The target was the large ribosomal subunit protein uL6 from Fructilactobacillus sanfranciscensis: MSRIGYKTIVIPEGVTVTRDEDVITVKGPKGELSETFSPDVAMNVNGNEINFEPTGKYDNKMCALHGTQRANLANMIEGVEKGFNKTLKLVGVGYRTQLKGSDLILNVGYSNPVDVKVPEDIDVKVPDNTTIEIAGINKQHVGDFAAKVREIRSPEPYKGKGIRYENEHITLREGKTGK

The starting design was a minibinder of 94 residues: DRLEELADRLQAAIERAARAPDGPEGDRRAVEVLERMADLGWALMEEDDPRARALGKRFIRAVNRLDELAEEGERGVRELVERQGEELLREFRQ

The site on uL6 consisted of strands, carrying R96, T97, Q98, I105 and N107, and the loops around them. Helix 2 of the binder ran from the target's V93 and G94 across these strands, with binder E35 and D39 forming salt bridges to R96 and binder W42 lying over the strand surface. Helix 3 reached the target loop at G109 and Y110 through N64, and paired D67 and E71 with the target's K161.

All structures and outcomes here were computed rather than measured, each effect resting on how a predicted interface was rated. Each candidate was made from, and compared with, the best design at that point, called the parent.

## Candidate 1: D39→T

The model suggested that D39→T left affinity for the target lower than before. On helix 2, the aspartate had formed a salt bridge with target R96, which a neutral threonine cannot do. The variant could not be placed reliably on the target, so blaming the missing charge is an inference from the parent's structure. D39 stayed.

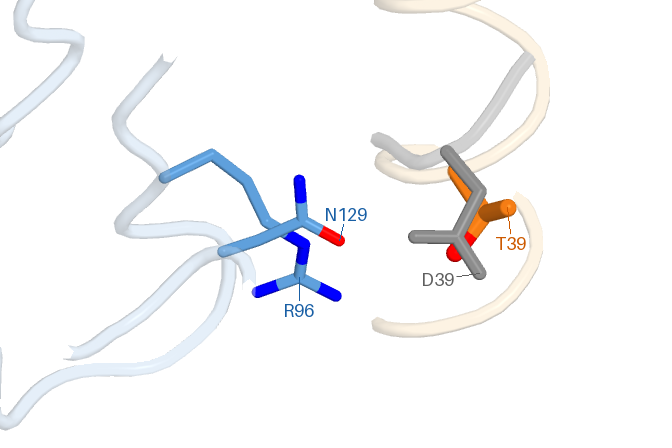
Binder D39→T with target R96 and N129, showing the old side chain in gray, the new one in orange and target residues in blue. Each close-up shows one of several predicted models, with close polar atoms joined by dashes; the description keeps to bonds found in a majority of the models.

## Candidate 2: D67→E

Predicted affinity for the D67→E variant went down. D67, on helix 3, had rested against target V93 while forming a salt bridge with K161. Glutamate keeps the charge and adds a methylene, so length seemed to matter, although there was no dependable model of this complex to show how. The starting design remained the parent.

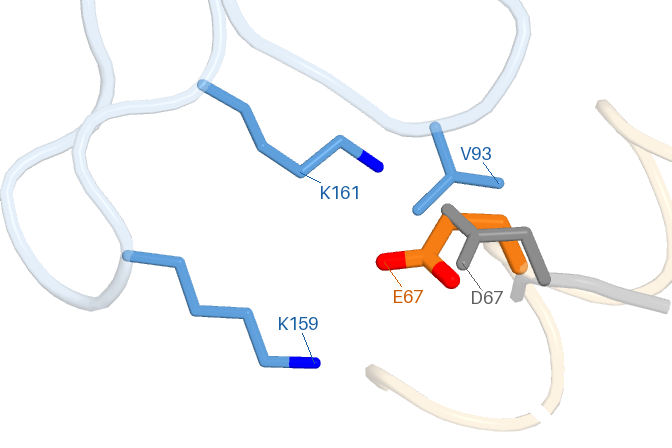
Binder D67→E with target V93, K159 and K161.

## Candidate 3: I60→M

Following I60→M, predicted binding to the target was enhanced. The isoleucine on helix 3 had only grazed target N107, whereas methionine settled against it. A longer, unbranched and more flexible side chain probably reached the strand more easily. The mutation was carried forward.

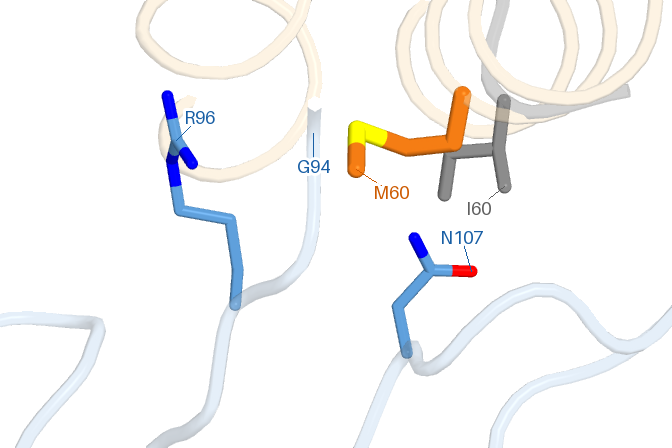
Binder I60→M with target G94, R96 and N107.

## Candidate 4: R61→N/N64→S

The R61→N/N64→S variant was predicted to bind better. Both positions lay on helix 3, and residue 61 had only marginal contact with target S111 before and after. N64 had touched target G109 and hydrogen-bonded to N107 and the backbone of Y110, while serine made no lasting contact. Binder M60 also loosened against N107.

These losses did not explain the gain, and neither mutation could be credited alone. Both passed into the new parent.

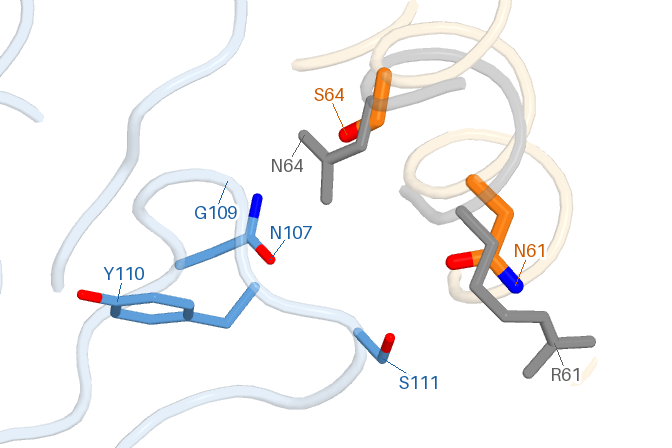
Binder R61→N/N64→S with target N107, G109, Y110 and S111.

## Candidate 5: M60→W

With M60→W, the design was expected to be a far poorer binder than the parent. The methionine had by now been just skimming target G94, R96 and N107. Tryptophan pressed against G94, Y95, N107 and G109, and hydrogen-bonded to N107 and the backbone of Y110.

On contacts alone, one would have guessed the opposite result. Perhaps the large, rigid indole could be accommodated only at a cost to the fit of the two helices. M60 was kept.

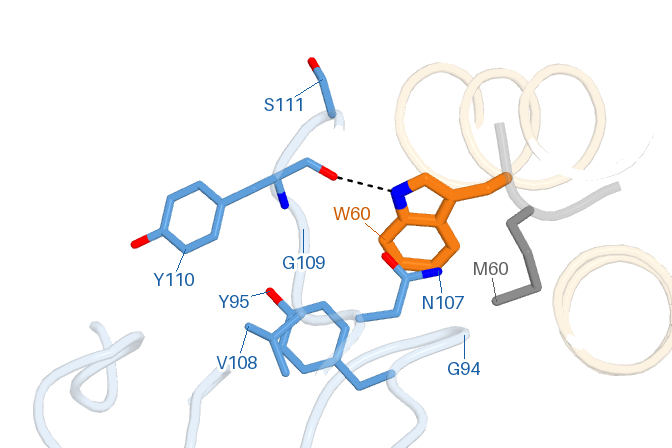
Binder M60→W with target G94, Y95 and the stretch from N107 to S111.

## Candidate 6: M60→V

The model suggested that M60→V left affinity far lower than before. Valine made no persistent contact with the target, and helix 2 was affected too. Binder W42 lost its packing with target T97 and Q98 and picked up P113, while binder E46 exchanged packing for a hydrogen bond to Q98.

Methionine, which stayed, had thus outperformed two shorter, β-branched residues and a much bulkier one. The position appeared to need reach with a slim, adaptable shape.

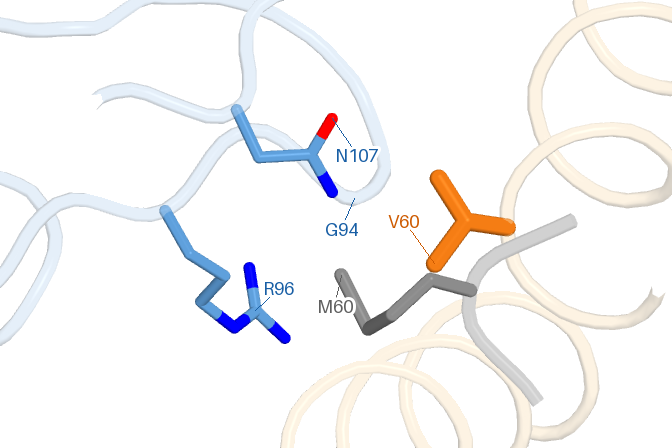
Binder M60→V with target G94, R96 and N107.

## Candidate 7: A38→I/E46→Q

Predicted affinity for the A38→I/E46→Q variant fell sharply. On helix 2, isoleucine lay against target G94 as alanine had, and glutamine hydrogen-bonded to target Q98 where glutamate had packed. Nearby, binder L34 and E35 came away from target V93, and E35 lost its hydrogen bond to the G94 backbone.

Extra bulk at position 38 may have propped the helix off this loop, but the two mutations were not tested separately. Neither was kept.

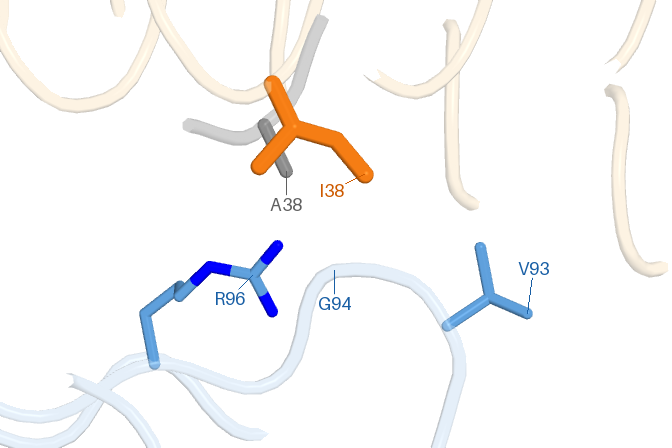
Binder A38→I with target V93, G94 and R96.

## Candidate 8: E35→Y/E71→G

Following E35→Y/E71→G, modelled binding was greatly reduced. On helix 2, tyrosine preserved the contact with target V93 but lost the salt bridge to R96 and the hydrogen bonds to R96 and G94. On helix 3, glycine gave up the salt bridge to target K161 and most of the contact with K159. Binder L34 and A38 also lost their packing against the target's V93 and G94.

Binder M60 gained contact with G94, and binder R36 no longer sat near the like charge of R96, but this evidently did not compensate. Removing acidic partners from two basic sites was a plausible cause, though glycine can also weaken a helix and the share of each mutation was unknown. The parent was unchanged.

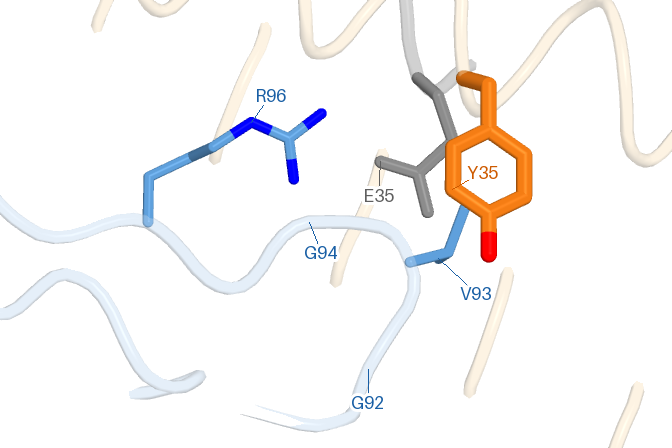
Binder E35→Y with target G92, V93, G94 and R96.

## Candidate 9: D67→E

Made this time in the parent carrying M60, N61 and S64, D67→E gave what was predicted to be a poorer binder. Glutamate still touched target V93, but the salt bridge to K161 was gone, as was the hydrogen bond from binder E35 to the target's G94 backbone. The longer side chain probably put its carboxylate out of position despite having the same charge. D67 was retained.

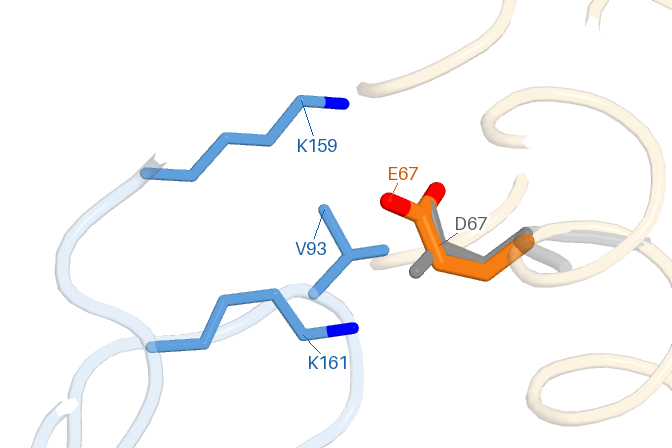
Binder D67→E alongside target V93, K159 and K161.

## Candidate 10: E46→K

E46→K gave a design expected to bind better than the parent. Both side chains lay against target Q98 from helix 2, so the contacts offered no clear reason. Lysine's longer hydrocarbon stem may have suited this surface, and a negative charge was apparently unnecessary there. This candidate became the parent.

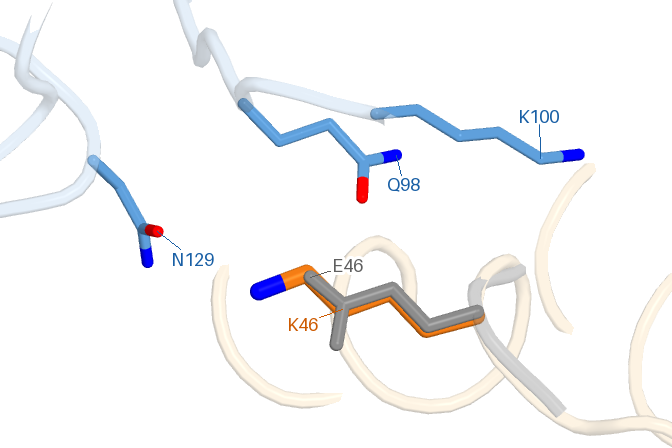
Binder E46→K with target Q98, K100 and N129.

## Candidate 11: V31→G

The model suggested that V31→G lowered affinity for the target. The valine on helix 2 had made only a glancing contact with target V93, and glycine held none. With so little contact at stake, the cost may have come partly from glycine loosening the helix just ahead of binder L34 and E35. V31 stayed.

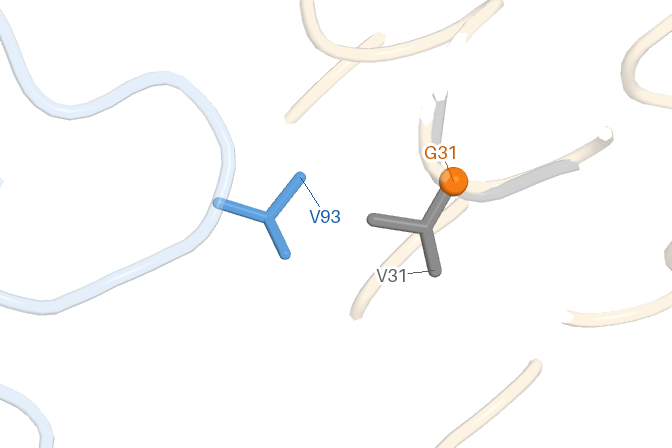
Binder V31→G with target V93.

## Candidate 12: M45→A

Predicted affinity for the M45→A variant stayed about the same. In this parent, the methionine on helix 2 only brushed target P113, and alanine had no stable contact. That light touch seemed to contribute little, and the parent went forward with M45.

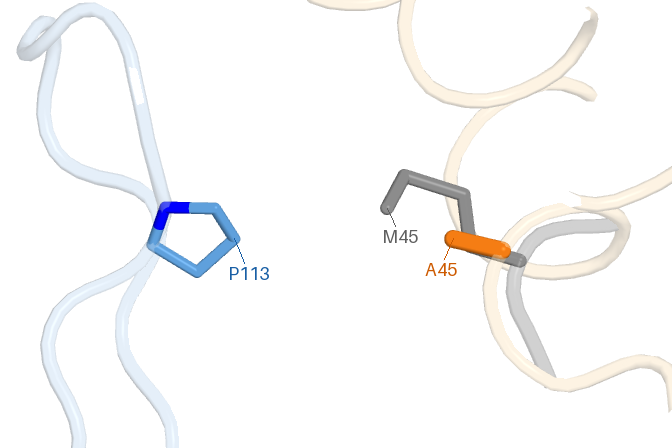
Binder M45→A with target P113.

## Candidate 13: K46→F

Following K46→F, computed binding was enhanced. Phenylalanine kept the contact with target Q98 and extended it to K100 and I105. Elsewhere, binder M45 closed up against target P113, and binder M60 against N107.

An aromatic ring can cover both isoleucine and the aliphatic parts of glutamine and lysine, so this seemingly polar patch probably rewarded nonpolar packing. That would fit the progression from glutamate through lysine to phenylalanine. F46 was carried forward.

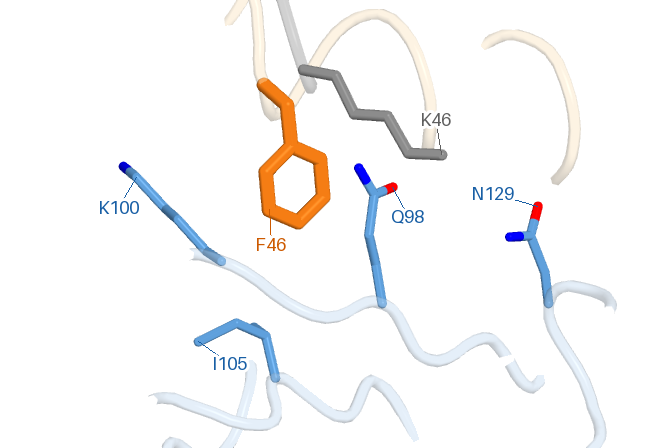
Binder K46→F with target Q98, K100, I105 and N129.

## Candidate 14: F46→Y/E72→Y

The F46→Y/E72→Y variant was predicted to bind worse. Y46 still lay against target Q98 and I105 but lost K100, and binder W42 lost its contact with target N129. Position 72, on helix 3, did not engage the target with either side chain. The contacts pointed to the added hydroxyl at 46, although an indirect effect of E72→Y could not be excluded. Both were dropped.

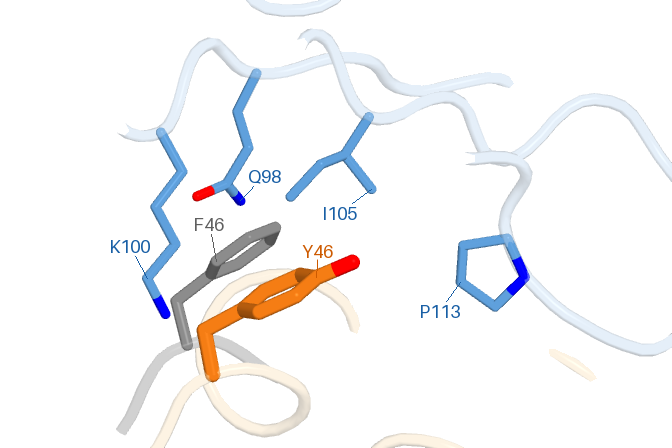
Binder F46→Y with target Q98, K100, I105 and P113.

## Candidate 15: E72→K

With E72→K, predicted binding was about on par with the parent. Neither residue made sustained contact with the target, which probably explained why reversing the charge mattered so little. The mutation was not adopted.

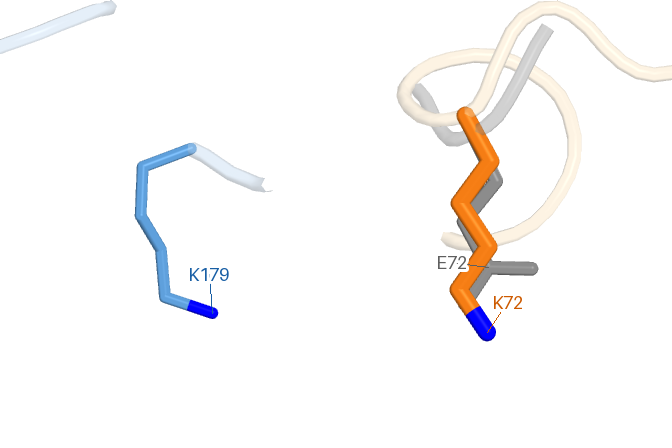
Binder E72→K with target K179.

## The final design

The best design overall was candidate 13: DRLEELADRLQAAIERAARAPDGPEGDRRAVEVLERMADLGWALMFEDDPRARALGKRFMNAVSRLDELAEEGERGVRELVERQGEELLREFRQ

It differed from the start by E46→F/I60→M/R61→N/N64→S and was predicted to bind far better, with a confidently modelled interface.

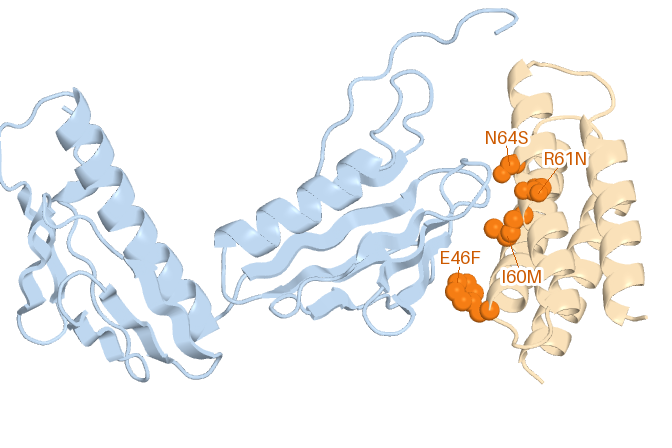
The whole final complex, with the target in pale blue, the binder in pale orange and the side chains changed by E46→F/I60→M/R61→N/N64→S as orange spheres.

## What this target wanted

The predictions favored acidic binder residues facing the target's basic ones: E35 and D39 at R96, and D67 and E71 at K161, with the shorter aspartate preferred at 67. Over the target's strands they favored aromatic packing, with binder W42 spanning R96 to Q98, I105, N107 and N129, and binder F46 covering Q98, K100 and I105. W42 was never mutated, so its importance was inferred from its contacts. Opposite target N107, a flexible methionine did best at binder position 60.

Around target V93 and G94, the favored design fitted closely, using the binder's nonpolar L34 and V63 and a small alanine at 38. Binder N61 and S64 were favored as a pair, for reasons that remained unclear, while M45→A and E72→K were tolerated.

The predictions argued against removing or lengthening the paired acids where this was tried, against tryptophan or β-branched residues at 60, and against glycine at 31. Less certainly, since each came with a second mutation, they disfavored bulk at 38 and tyrosine at 46. Throughout, a side chain that left its neighbors' contacts intact or improved tended to be a safer choice than one that merely added hydrogen bonds.